Student: The target is a bacterial winged helix-turn-helix domain-containing protein, or possibly one domain of it: MPNLVFTPVPHGTVYDAKILSFCYYQAHKVSEIAEYLGVSDSTYFRKQVLENLAENQYLERSKVLRAVYYKTNPKMVRIQ

The starting binder is this nanobody: EVQLVESGGGLVQAGGSLRLSCVASGITLEDNVLAWYRQPPGNERDWVATIFERTTNYADSVKGRFTVSRDNAKNTLYLQMNSLEPEDTATYYCWDFQNDIWGQGTLVTVSS

Backbone model:
């Protein structure tokens, strides 16, 4: 997984860098991201962490079947 | 040949306003992630604001007082600074994130 450079995330969390690196090359569903980070797939995680990144355009959200997926927006990051 | 040039800095009294401009040449700003940073005297460069498309983000210290915007027709990034405080005294730099290019900076001095 790449080390990424990006501008500060408003109301960001300690998870932001790992999420963006994990989702850089392929989209992941919420349960996979939560498992990678070792955190619960909670309403807090979905709303305050993932949706915060998506609302600020660091992540692109998509829905495939019934699962929500996130992929890092390549315009918002650079590989270091 | 690629340049970002800031202007609009100067001396202003506390409570006052300034508008900074950052004009790009050799590149087009339209689809880029753009930011303002500032470097207070004797300190490190601190993030101020970011703009990408319609999304704007601000450091807590300037939120509600500063507004970043872009005029694509003029290839120019702006920073409107209102309710200025002495702690806003710094050299202000614009940054094109994609190209990793900085301007030369423009000095803002806020007197009490």

Where do they meet?

Tutor: The site spans target loop residues V5 to P8, P10, H11, Q57, N73, V77 and R78, and helical residues E55, N56, K75 and M76. The nanobody meets it mainly with CDR2 and CDR3. Numbering is sequential along each chain, not by an antibody scheme. Every structure and binding effect we discuss is computed, not measured.

Student: In CDR3, binder W95 only grazes target T7 and R78. What does W95Y do?

Tutor: It ranks higher and becomes the working design. Y95 hydrogen-bonds to target R78, and binder D31 gains a backbone hydrogen bond to target K75. The benefit may come from these bonds or simply from shedding tryptophan's bulk.

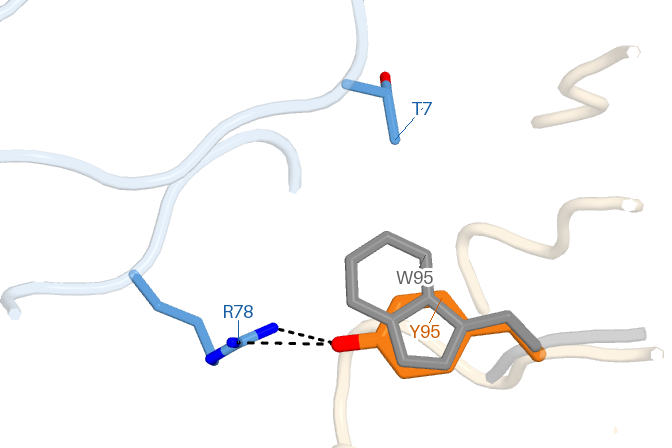
W95Y beside target T7 and R78, with the old side chain gray, the new one orange and target residues blue. Here and below, any dashes link polar atoms that lie close in one sampled model; some don't hold up in repeat predictions, and the text doesn't count them.

Student: Binder T55, in CDR2, rests against target Q57 and hydrogen-bonds to it. What about T55S?

Tutor: That variant ranks lower. Serine keeps the contact but loses the bond, perhaps because threonine's methyl group helps aim the hydroxyl.

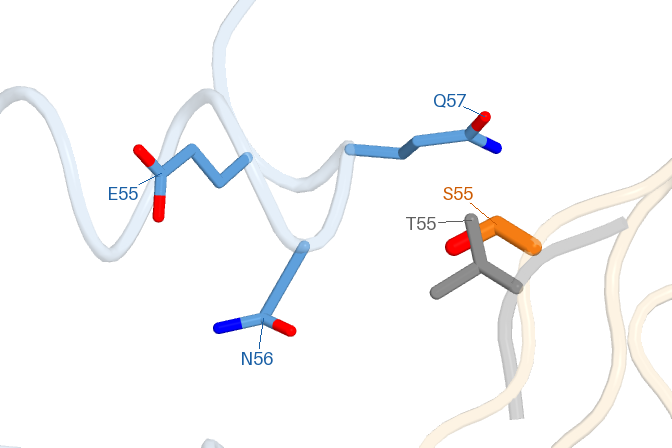
T55S with target E55, N56 and Q57.

Student: Nearby, binder F52 lies against target Q57, K75 and M76, with a backbone hydrogen bond to Q57. And F52Y?

Tutor: It is predicted to be tolerated, with no clear gain, so F52 stays. Tyrosine covers the same residues, though without the backbone bond. The shared aromatic ring probably does most of the work.

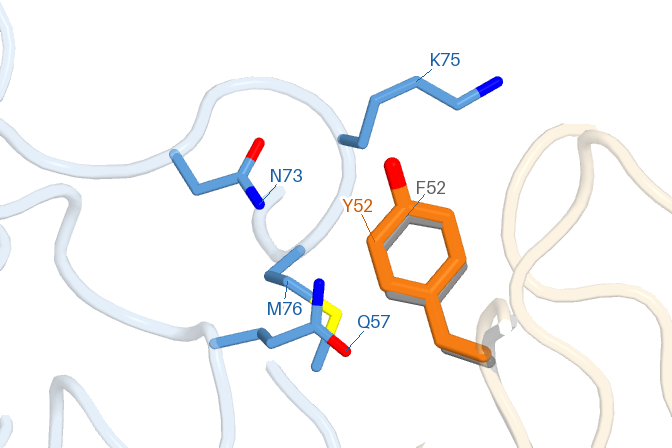
F52Y among target Q57, N73, K75 and M76.

Student: D31H/F52G/F97V changes that ring, CDR1's D31 with its bond to target K75, and CDR3's F97, which contacts target V5, F6, T7, M76, V77 and R78. What happens?

Tutor: The variant ranks lower, and the binder shifts. H31 and G52 hardly reach the target, and V97 keeps only target T7 and M76. Binder V33 and Y37 find new contacts, but T55, Y95 and Q98 lose their hydrogen bonds. Removing the rings plausibly unseats the interface, though no single mutation can be blamed.

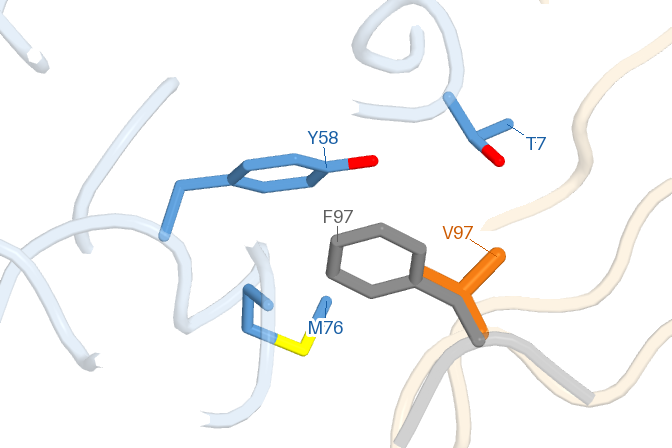
F97V with target T7, Y58 and M76, the old binder laid onto the new pose.

Student: Binder D100, in CDR3, forms a salt bridge with target R78. How does D100K fare?

Tutor: It is predicted to be severely damaging, and no reliable bound arrangement emerges. Lysine would put a positive charge beside the arginine, probably turning attraction into repulsion.

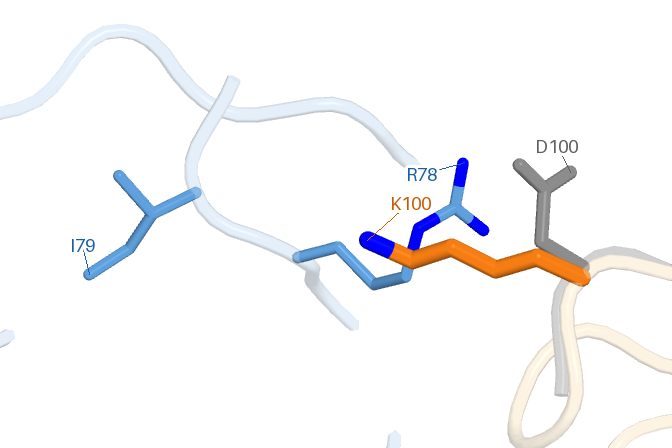
D100K laid onto the earlier design's pose, near target R78 and I79.

Student: In CDR2, binder N57 leans on target P10. What about N57Y?

Tutor: It ranks far lower. Tyrosine keeps that contact and adds hydrogen bonds to target Q57 and the backbone of target N56, while binder D31 loses its bond to target K75. Fitting the ring may disturb neighboring loops, but the contacts don't explain so large a drop.

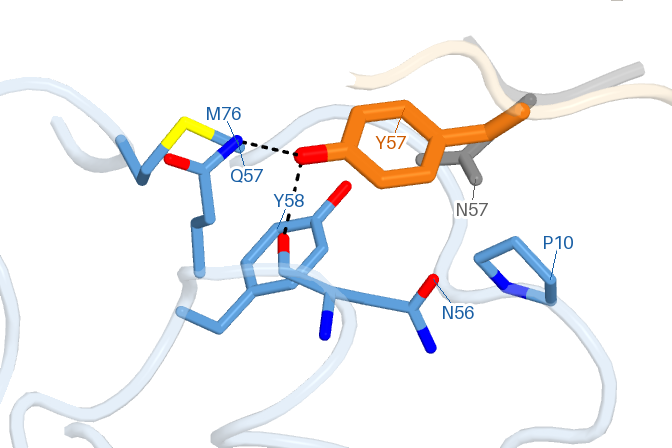
N57Y with target P10, N56, Q57, Y58 and M76.

Student: Binder Q98, in CDR3, hydrogen-bonds to the backbone of target K75. What does Q98N change?

Tutor: This mutation is predicted to be advantageous and joins W95Y in the working design. The shorter amide keeps the bond, and binder N57 gains one to target N56. The benefit may therefore be indirect, through how CDR2 settles.

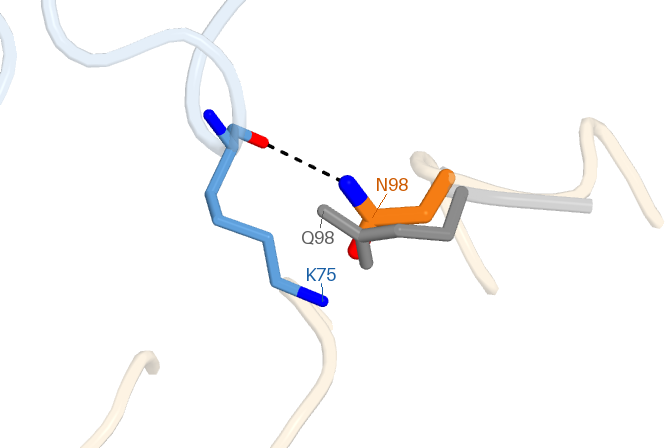
Q98N beside target K75.

Student: So binder N57 now touches target P10 and bonds to target N56. What happens with N57G?

Tutor: The variant ranks much lower. Glycine only brushes P10. Binder W47 and K63 gain contacts with target P10 and H11 respectively, but binder D31 loses its bond and D100 its salt bridge. In this setting, glycine's flexibility may loosen the wider fit.

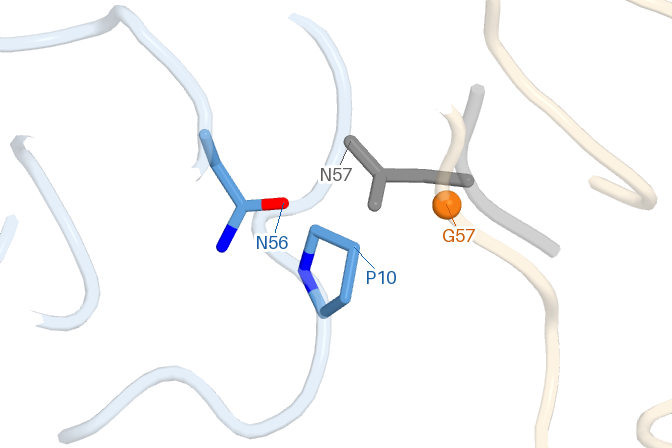
N57G with target P10 and N56.

Student: And F52N, replacing the binder ring that covers target Q57, K75 and M76?

Tutor: That is predicted to be highly damaging. Asparagine bonds to the backbone of target N56 but no longer reaches K75, and binder T55 loses its bond to Q57. A small amide seems a poor substitute for a broad aromatic face.

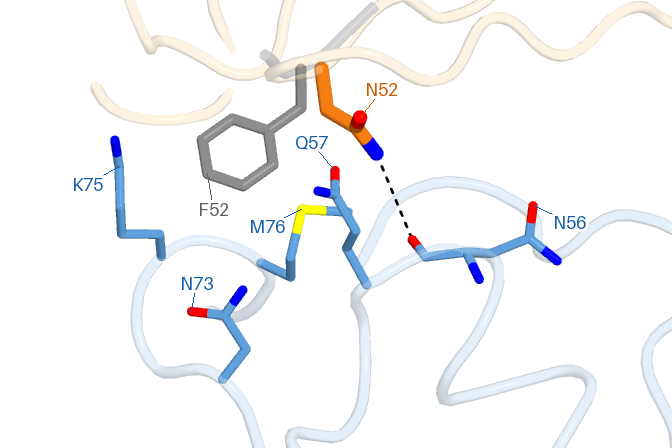
F52N among target N56, Q57, N73, K75 and M76.

Student: Binder D31 bonds to target K75, E53 skims target Q57, and T55 contacts target N56 and bonds to Q57. What does D31G/E53I/T55N do?

Tutor: It ranks far lower, with no dependable placement on the target. Losing threonine may contribute, given T55S, but the mutations' effects can't be separated.

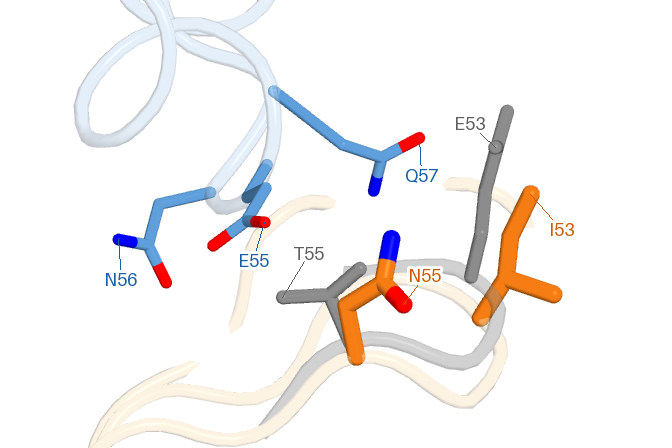
T55N and E53I laid onto the earlier design's pose, near target E55, N56 and Q57.

Student: What about E53G alone, where the CDR2 glutamate just skims target Q57?

Tutor: It ranks lower. Glycine makes no lasting contact, and binder N57 loses its bond to target N56. E53 may help hold the loop's shape.

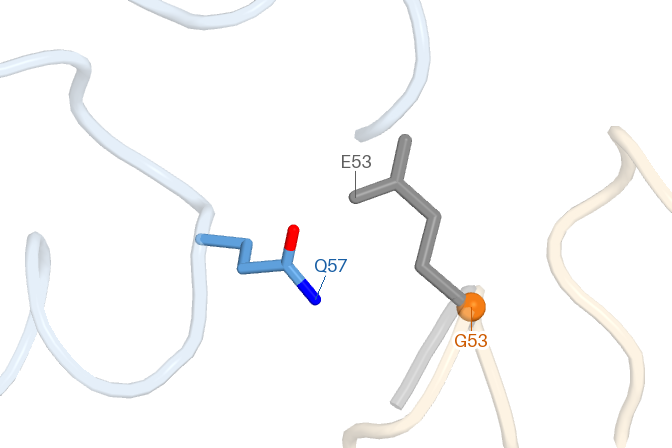
E53G beside target Q57.

Student: Binder F52 covers target Q57, K75 and M76, binder T56 has no stable contact, and binder N57 meets target P10 and N56. How does F52Y/T56I/N57G fare?

Tutor: It ranks higher, and all three mutations enter the working design. Y52 keeps the ring contacts and adds a backbone hydrogen bond to target Q57. I56 stays off the target, and G57 grazes P10. Elsewhere, binder V33 reaches target K75, framework W47 reaches target P10, and binder T50 hydrogen-bonds to target T7. Alone, F52Y is neutral and N57G very damaging, so the mutations may reshape CDR2 together. No variant isolates T56I.

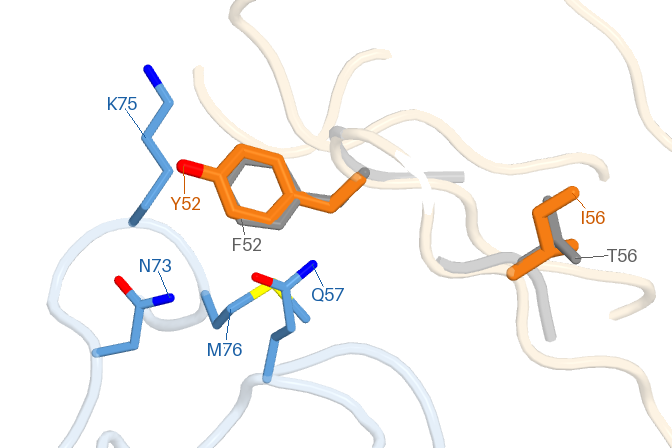
F52Y and T56I with target Q57, N73, K75 and M76.

Student: Binder N98 touches target K75 and bonds to its backbone. What if N98Q restores glutamine?

Tutor: The ranking is about the same, so N98 stays. Glutamine makes the same bond, although binder F97 loses touch with target T7. Asparagine's earlier advantage may have depended on the previous CDR2.

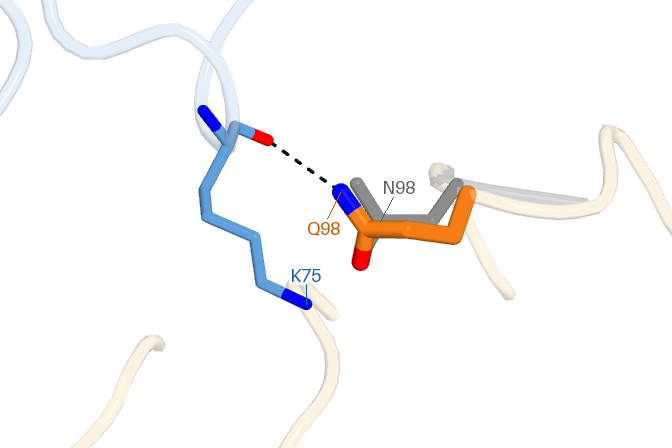
N98Q beside target K75.

Student: Binder Y95 hydrogen-bonds to target R78. What about Y95L?

Tutor: It is predicted to be tolerated, without improving on Y95, which stays. Leucine has no persistent target contact, so the bond looks dispensable here. W95Y may have helped mainly by removing tryptophan.

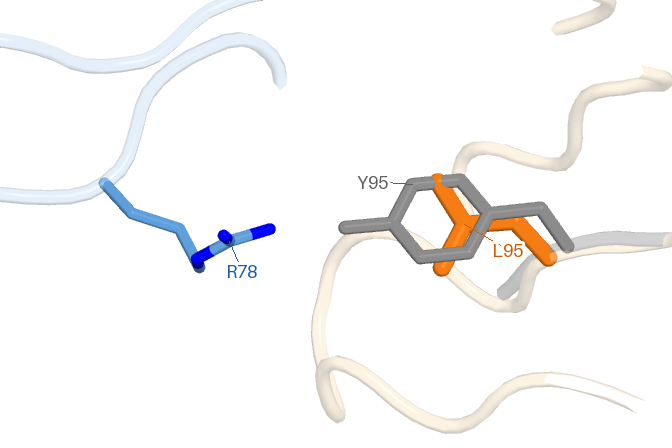
Y95L near target R78.

Student: Binder Y58, in CDR2, lightly brushes target P10. What does Y58R do?

Tutor: It ranks about level and isn't adopted. Arginine brushes P10 just as lightly, probably too far out for its charge to matter.

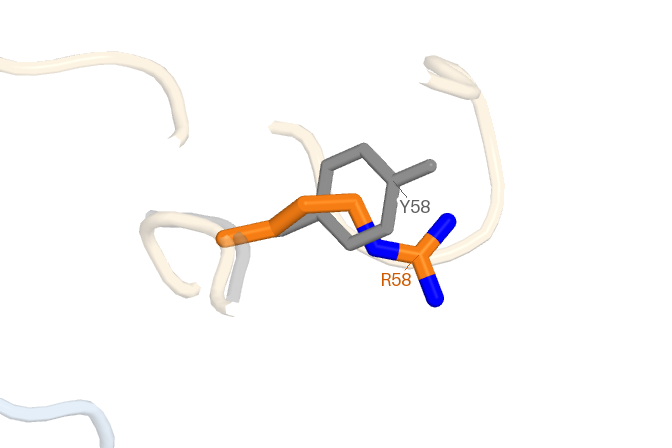
Y58R, with no target residue close enough to be drawn.

Student: And Y58L, at that same glancing contact with target P10?

Tutor: Leucine is also predicted to be tolerated, and the working design is unchanged. The contact remains faint, suggesting that this position needs no ring.

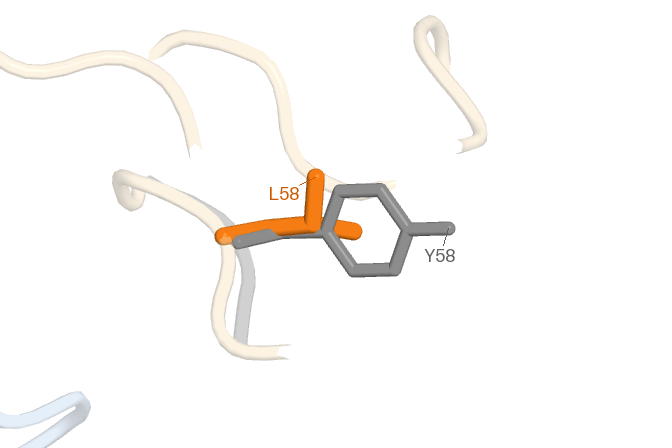
Y58L, with no target residue near enough to show.

Student: Binder Y52 covers target Q57, K75 and M76, binder G57 grazes target P10, and binder N98 bonds to K75. What comes of Y52F/G57N/N98P?

Tutor: The variant ranks far lower. F52 keeps the ring contacts without the backbone bond, and N57 meets target P10 and N56. P98 leaves K75 and only skims target R78. Binder D31 and V33 also lose K75, and F97 loses target T7. Proline is a plausible culprit, since it constrains the backbone and cannot donate a hydrogen bond, but its effect isn't isolated.

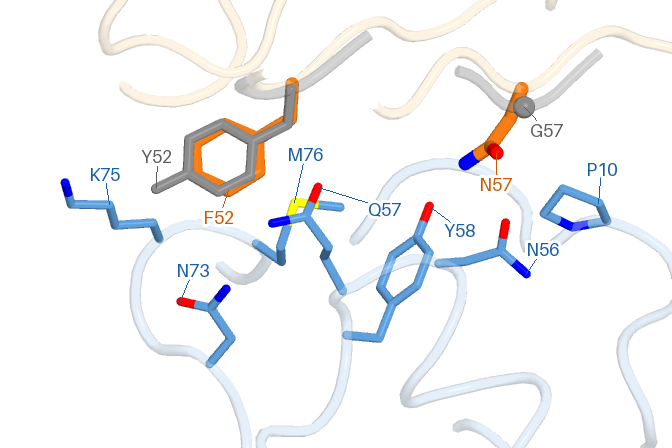
Y52F and G57N with target P10, N56, Q57, Y58, N73, K75 and M76.

Student: What about Y52Q, changing only the binder residue over target Q57, K75 and M76?

Tutor: It is predicted to be strongly damaging, and no trustworthy complex results. As with F52N, an amide apparently cannot replace the ring's packing against methionine and the carbon chain of lysine.

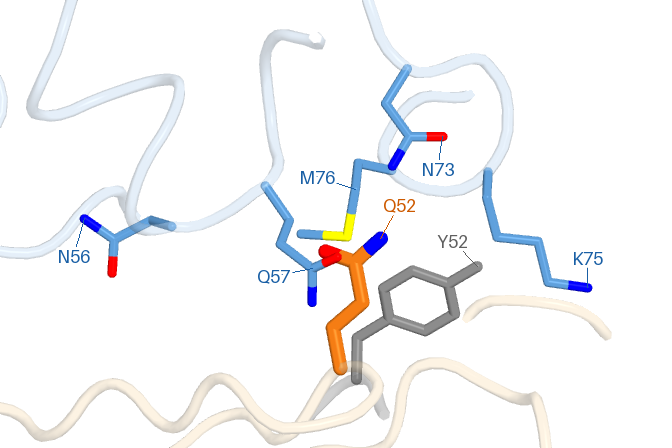
Y52Q laid onto the earlier design's pose, among target N56, Q57, N73, K75 and M76.

Student: Binder F97 nestles among target V5, F6, T7, M76, V77 and R78, with a backbone hydrogen bond to R78. How does F97D fare?

Tutor: It ranks far lower, and the binder can't be placed with confidence. Aspartate would bury a charge in a largely nonpolar pocket while leaving much of it empty, which probably explains the loss.

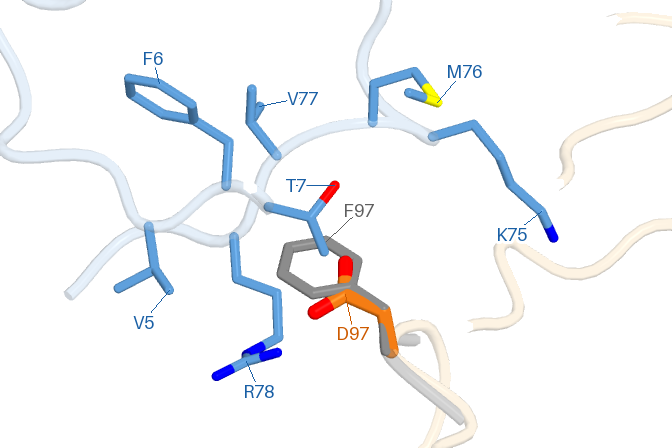
F97D laid onto the earlier design's pose, among target V5, F6, T7, K75, M76, V77 and R78.

Student: Which design ranks highest overall?

Tutor: The one carrying F52Y/T56I/N57G/W95Y/Q98N. It ranks far higher than the start, and its interface is confidently predicted. Its sequence is: EVQLVESGGGLVQAGGSLRLSCVASGITLEDNVLAWYRQPPGNERDWVATIYERTIGYADSVKGRFTVSRDNAKNTLYLQMNSLEPEDTATYYCYDFNNDIWGQGTLVTVSS

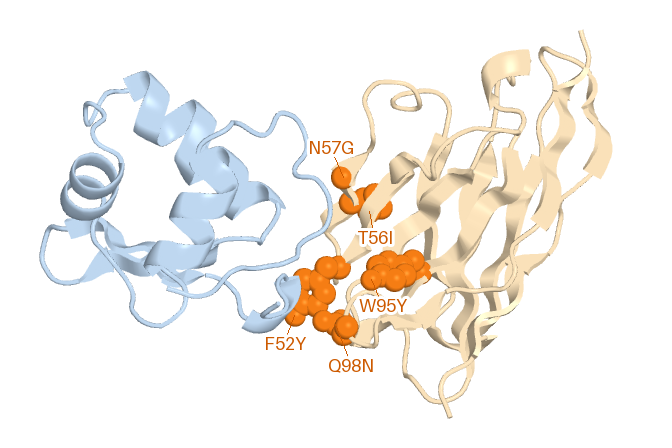
The final complex, with the target pale blue, the binder pale orange and side chains that differ from the start as orange spheres.

Student: What does this target want from a binder?

Tutor: The predictions favor aromatic anchors: phenylalanine at binder 97, between the target's V5 to T7 and M76 to R78 stretches, and tyrosine or phenylalanine at 52, over target Q57, K75 and M76. Around these, they favor aspartate at 100 facing target R78, threonine at 55 bonding to target Q57, and an amide at 98 for the backbone of target K75.

Binder 58 is permissive, and 95 accepts tyrosine or leucine, with tryptophan less favored. Glycine at 57 is favored only in the company of Y52 and I56. The predictions argue against amides at 52, aspartate at 97, a positive charge at 100, tyrosine at 57, glycine at 53 and, less certainly, proline at 98.